Minibinder mutations against 7-carboxy-7-deazaguanine synthase

The target is 7-carboxy-7-deazaguanine synthase from Aquifex aeolicus.

Target sequence: MLRNKVRKTDTLIALNEVYESIQGEGLLVGLPSVFIRLQGCNLRCPWCDQPEALSFSGRKVKLSSLINELKKFTAKHIVITGGEPFAHRELPFIVEFLLSEGYSVQIETNGTLWVEEMEKFAEGIHITCSPKGVAKYYVHPKILKYAKELKFVVDKEFSKEVLKKEEFERFLREGKVVLQPESNRKEMMEKALKIQKELLKECYTVRVIPQVHKCFDLK

Starting binder sequence: MKKFKDMSLKELVDYFIEEYGEDNEELYHNFRIIQGMIDGYDDEDREFFREYLIDLFLREYPDFDEELLQ

All structures and binding effects described here come from prediction, not measurement.

Step 1 gives the binder glutamate in place of His29, tryptophan in place of Ile33 and leucine in place of Met37. Modeling suggests far looser binding than with the starting design, which remains the template, the design to be mutated next. The original residues, all on helix 2, pack against the target: His29 on Tyr138, Ile33 on Thr112 and Ala135, and Met37 on Leu43, Arg44 and Val134. The mutant cannot be placed reliably, so its contacts are unknown.

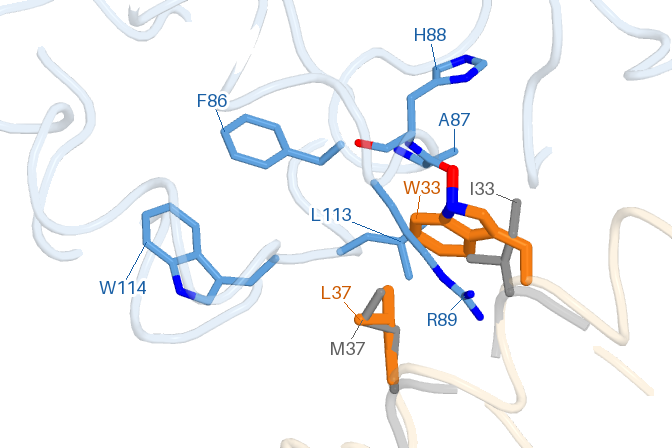
Tryptophan in place of Ile33 and leucine in place of Met37 near target Phe86, Arg89 and Leu113, with the old binder overlaid on the new pose (old side chains gray, new orange, target blue). In every panel, a dashed line is a polar contact in that particular model; the description keeps to bonds found in a majority of the models.

Step 2 puts lysine in place of His29, phenylalanine in place of Met37 and tryptophan in place of Gly40. What this produces is much weaker predicted binding, and the template stays. Gly40 had a backbone hydrogen bond to target Arg44. Bulky rings may crowd that area, but the new pose is too uncertain to tell.

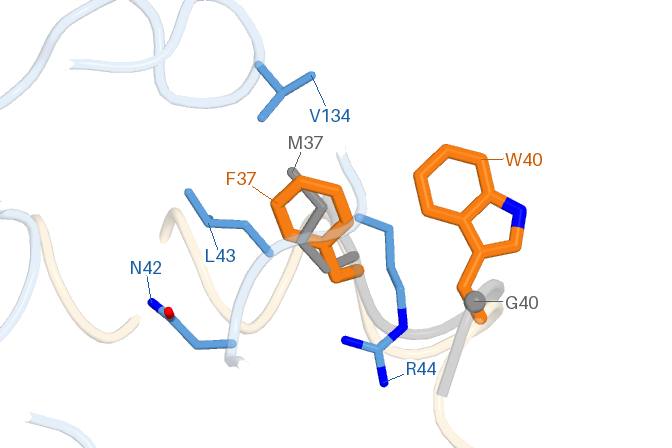
Phenylalanine in place of Met37 and tryptophan in place of Gly40, with target Leu43, Arg44 and Val134.

Step 3 grafts on leucine in place of His29 and aspartate in place of both Met37 and Gly40, greatly loosening the predicted grip. The mutations are dropped. Acids might seem suited to nearby target Arg44, yet no trustworthy pose emerges to show such a pairing.

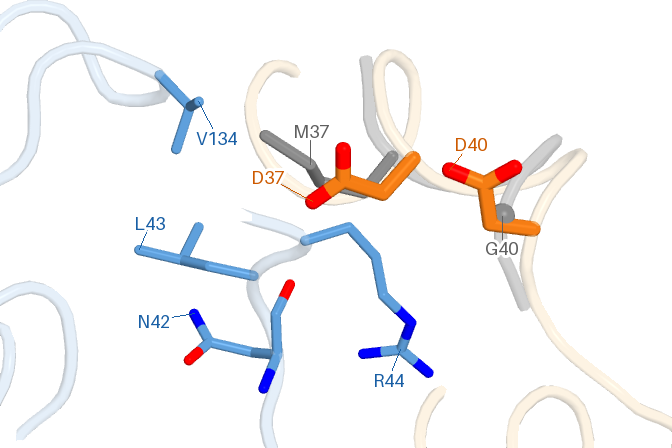
Aspartate in place of Met37 and Gly40, with target Asn42, Leu43 and Arg44.

In step 4, the modeled complex suggests that glutamine in place of His29 tightens binding, and this becomes the template. Both side chains rest against target Tyr138, while binder Arg32 now approaches the similarly charged target Lys136. These contacts do not explain the gain.

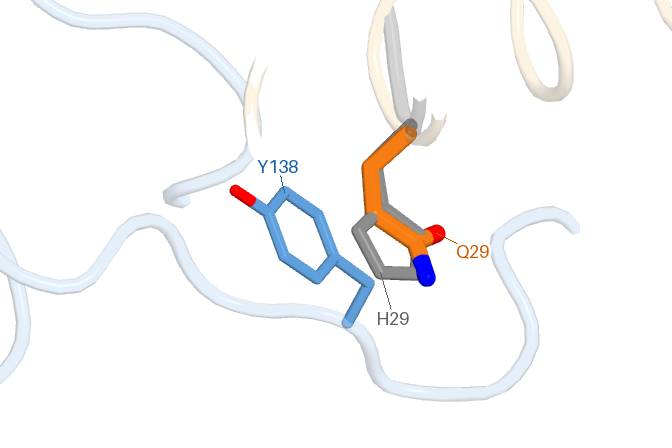
Glutamine in place of His29, beside target Tyr138.

In step 5, what tyrosine in place of Arg59 produces is essentially unaltered predicted binding, so arginine stays. In this template, the helix 3 arginine only grazes target Glu116 and Glu117, and tyrosine only grazes Glu116, so little seems at stake. Binder Arg32 gains packing against target Lys136.

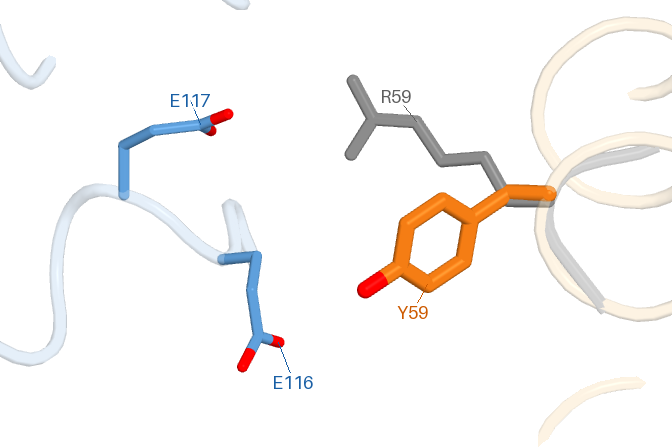
Tyrosine in place of Arg59, with target Glu116 and Glu117.

Step 6 grafts on tyrosine in place of Met37, threonine in place of Asp45 and tryptophan in place of Asp55. The predicted grip loosens sharply, and the template stands. Tyr37 keeps methionine's packing partners, and Thr45 still holds target Phe56. However, the salt bridges from Asp45 to target Arg44 and from Asp55 to target Arg89 vanish, as does binder Gly40's hydrogen bond. Leaving those arginines without their acidic partners is a plausible cause, though no mutation is isolated.

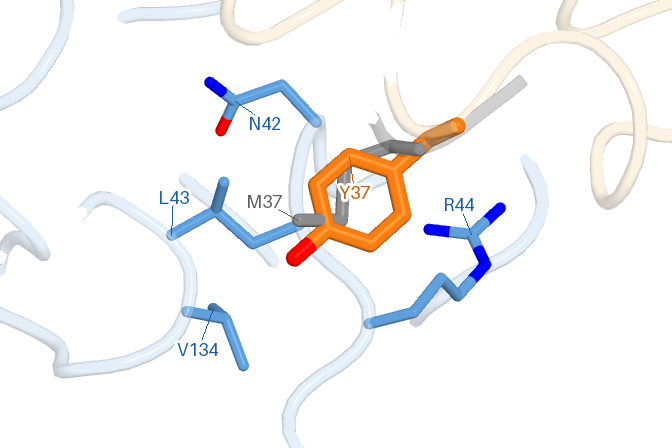
Tyrosine in place of Met37, with target Leu43, Arg44 and Val134.

Step 7 puts alanine in place of Asn30, glutamine in place of Met37, histidine in place of Phe48 and glutamate in place of Asp65. The modeled complex suggests slightly tighter binding, and all four enter the template. Gln37 still packs against target Leu43 and trades its other packing for a hydrogen bond to the target's Arg44 backbone. His48 stays against target Phe56 and hydrogen-bonds to the backbone of target Ala87, while binder Tyr52 gains a bond to the backbone of target Phe86. Positions 30 and 65 make little or no contact, so the new hydrogen bonds are the likelier source of the gain.

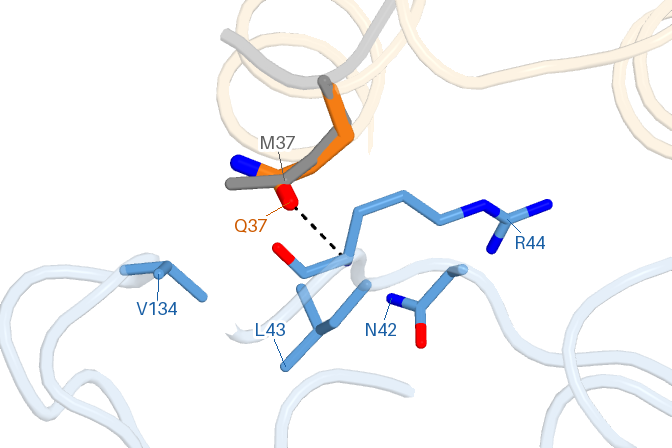
Glutamine in place of Met37, with target Leu43, Arg44 and Val134.

Step 8 puts glutamate in place of both Gly36 and Arg59, and phenylalanine in place of Leu69. The result is slightly tighter predicted binding, and the set is kept. Glu36 forms a salt bridge with target Lys136 where glycine had no lasting contact. Position 59 exchanges a bridge to target Glu117, present in the preceding template, for one to target Arg89, although it now sits near Glu117's like charge. Position 69 stays off the target. The new charge pairs may narrowly outweigh that repulsion.

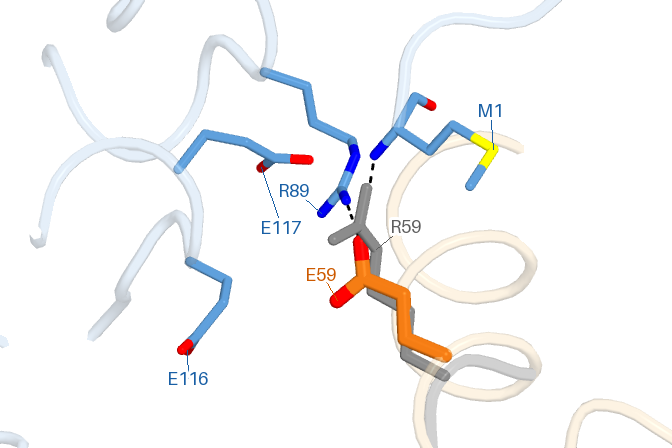
Glutamate in place of Arg59, with target Arg89, Glu116 and Glu117.

In step 9, grafting tyrosine in place of Ile54 onto the template leaves its predicted grip about the same, and isoleucine stays. Ile54 just brushes target Arg3, and tyrosine finds no steady partner. Binder Asp55 loses its bridge to target Arg89 without evident cost.

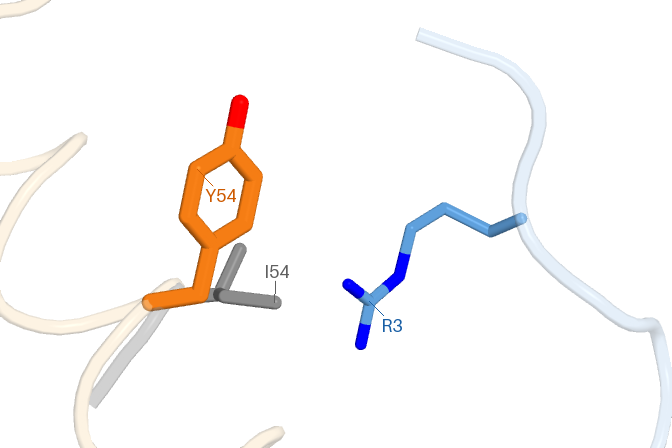
Tyrosine in place of Ile54, with target Arg3.

Step 10 puts isoleucine in place of Gln29, glutamate in place of Arg32 and tryptophan in place of Leu58. The modeled complex suggests looser binding, so none is kept. Ile29 still meets target Tyr138, while Glu32 and Trp58 make no lasting contact. Reversing the charge at 32 removes a repulsion with target Lys136, but binder Glu36 loses its bridge to that lysine, which may account for the decline.

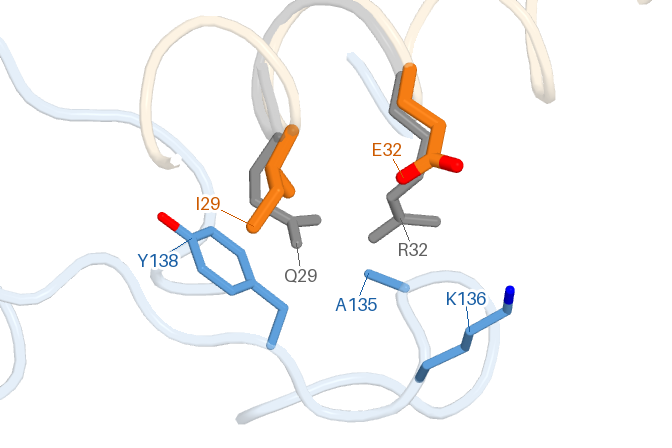
Glutamate in place of Arg32 and isoleucine in place of Gln29, with target Lys136 and Tyr138.

Step 11 puts histidine in place of both Tyr41 and Asp42, and glutamine in place of Leu58. What follows is weaker predicted binding, and the template holds. In the binder's loop, His41 keeps the hydrogen bond to the backbone of target Asn42 but stops packing against that residue. His42 loses aspartate's hydrogen bonds to target Ser55 and Ser57, and Gln58 is peripheral. The loop losses probably matter, though binder Asp55 also gives up its salt bridge.

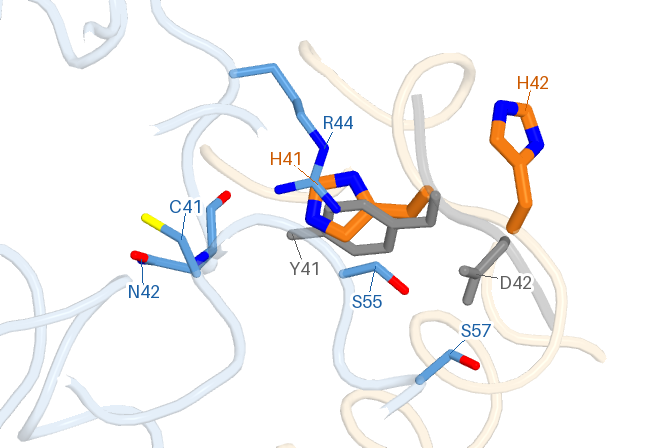
Histidine in place of Tyr41 and Asp42, with target Asn42, Arg44, Ser55 and Ser57.

In step 12, grafting on glycine in place of Glu22 slightly improves the predicted grip, and the mutation is carried forward. Neither residue makes steady contact with the target, but binder Ile33 regains packing on target Tyr138 that lapsed in step 8. A more flexible loop might let helix 2 settle differently.

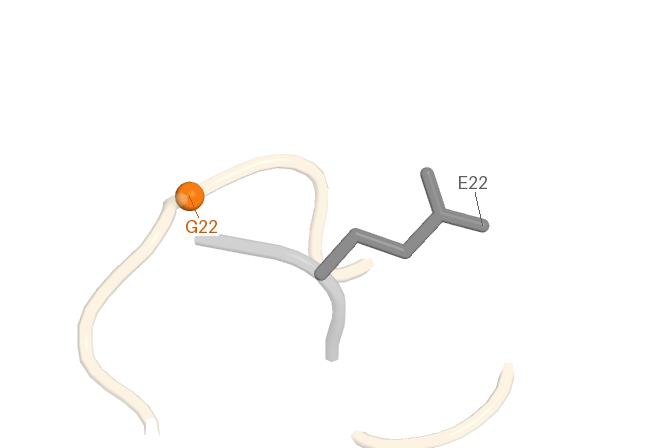
Glycine in place of Glu22, with the old binder overlaid on the new pose and no target residue close enough to draw.

In step 13, the modeled complex suggests that methionine in place of Tyr52 hardly changes binding, so tyrosine stays. Methionine still touches target Leu113 but gives up the hydrogen bond to target Phe86 and packing on target Ala87 and Arg89. New salt bridges, from binder Glu44 to target Lys60 and binder Glu59 to target Arg3, may compensate.

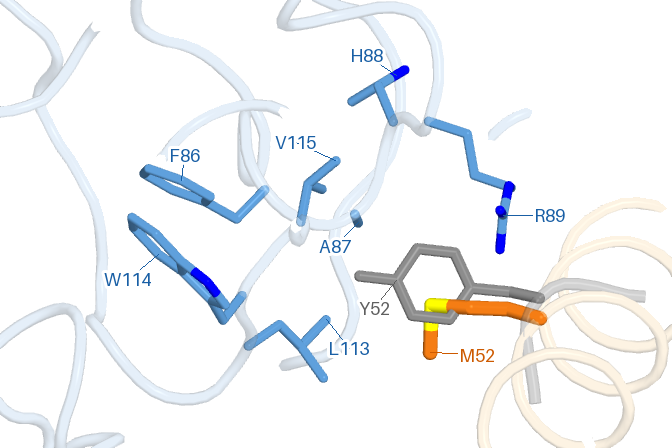
Methionine in place of Tyr52, with target Phe86, Ala87, Arg89 and Leu113.

In step 14, what leucine in place of Phe49 produces is much the same predicted binding, and it is not adopted. Leucine keeps the packing on target Asn42 and Phe56 but not on Cys41 and Ala87. A smaller hydrophobic side chain apparently suffices.

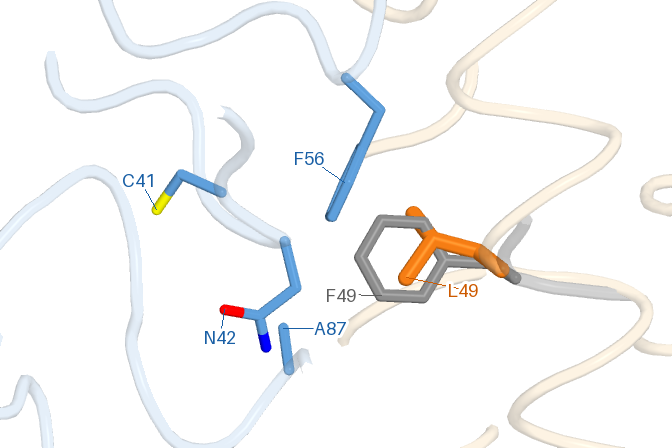
Leucine in place of Phe49, with target Cys41, Asn42, Phe56 and Ala87.

In step 15, grafting on phenylalanine in place of Arg32 leaves the predicted grip essentially unchanged, and the template stays. The like-charge approach to target Lys136 disappears, but the ring finds no stable partner, and binder Ile33 loses packing on target Ala135 and Tyr138. These effects may cancel.

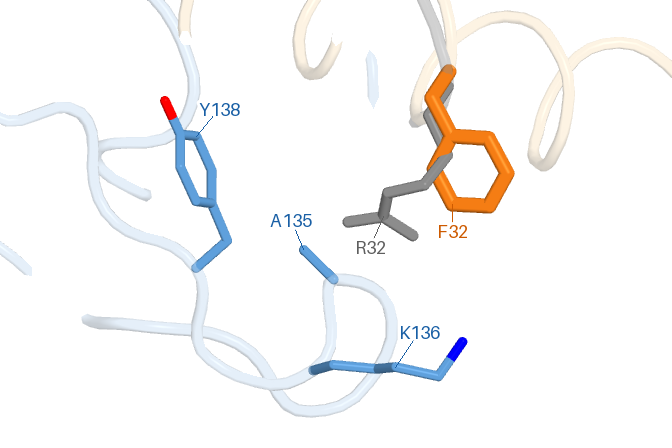
Phenylalanine in place of Arg32, with target Ala135, Lys136 and Tyr138.

Step 16 puts proline in place of Glu26, lysine in place of Arg32, asparagine in place of Gln37 and leucine in place of Phe49. Modeling suggests no real change in binding, and none is kept. Pro26 lies against target His140 and Pro141 as glutamate did, and Asn37 reproduces glutamine's contacts with target Leu43 and Arg44. Lys32 makes no steady contact, and Leu49 behaves as in step 14, so the interface is largely preserved.

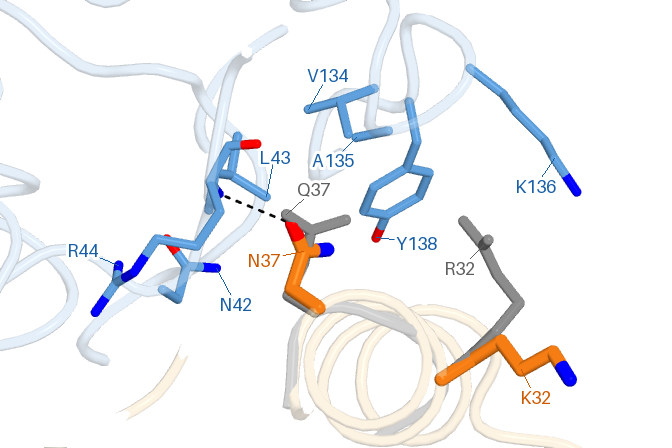
Asparagine in place of Gln37 and lysine in place of Arg32, with target Leu43, Arg44 and Lys136.

Step 17 puts proline in place of Glu26, aspartate in place of Leu56 and phenylalanine in place of Leu58. This produces weaker predicted binding, and the template stands. Pro26 again keeps its packing, and Phe58 stays off the target. Asp56 gains a salt bridge to target Arg89, while binder Asp55 stops packing there. The contacts do not clearly explain the loss. Leu56 had no steady target contact and may instead support the binder's own fold.

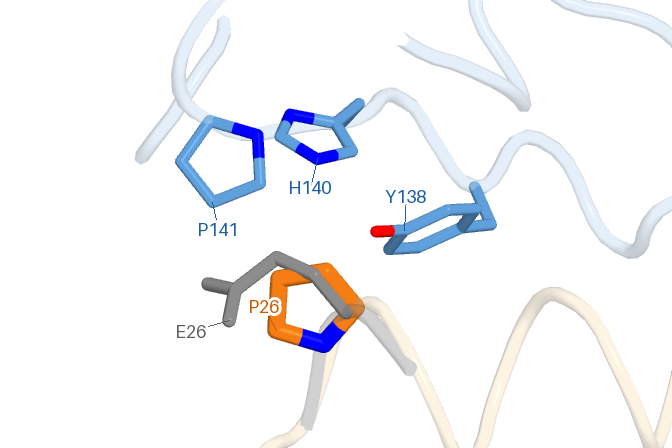
Proline in place of Glu26, with target Tyr138, His140 and Pro141.

The best design is the template from step 12, predicted to bind far better than the start, with a confidently modeled interface. Its mutations give it Gly22, Gln29, Ala30, Glu36, Gln37, His48, Glu59, Glu65 and Phe69.

Final binder sequence: MKKFKDMSLKELVDYFIEEYGGDNEELYQAFRIIQEQIDGYDDEDREHFREYLIDLFLEEYPDFEEELFQ

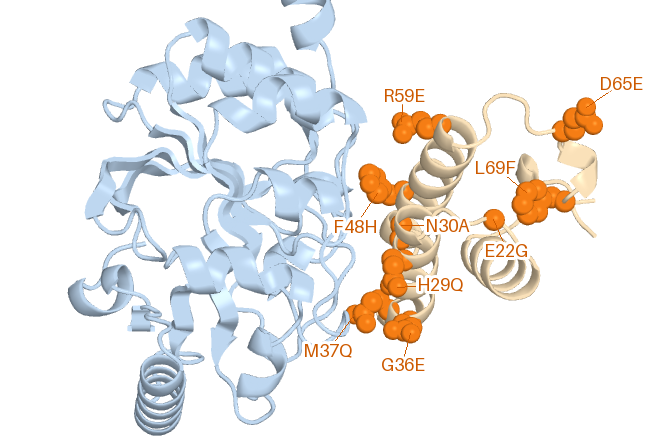
The whole final complex, with the target pale blue, the binder pale orange and side chains that differ from the start as orange spheres.

The predictions favor a binder that meets this target's basic residues with acids: Asp45 for target Arg44, Glu36 for target Lys136, and Asp55 for target Arg89. Along helix 2, they favor glutamine over histidine at 29 against target Tyr138, and retain Ile33 against target Thr112 and Ala135. Polar groups that reach the target's backbone also appear useful, namely an amide at 37 and histidine at 48. Only Gln29 and the loop residue Gly22 show gains on their own.

Between helices 2 and 3, the favored design keeps Gly40 and Tyr41 at target Arg44, and Asp42 at target Ser55 and Ser57. Helix 3 supplies hydrophobic packing, with phenylalanine or leucine at 49 for target Phe56, and tyrosine or methionine at 52 for target Leu113. The changes to avoid, each seen only in combination, are aromatic residues at 33, 37 or 40, acids at 32, 37, 40 or 56, histidines at 41 and 42, and removing the acids at 45 and 55 together.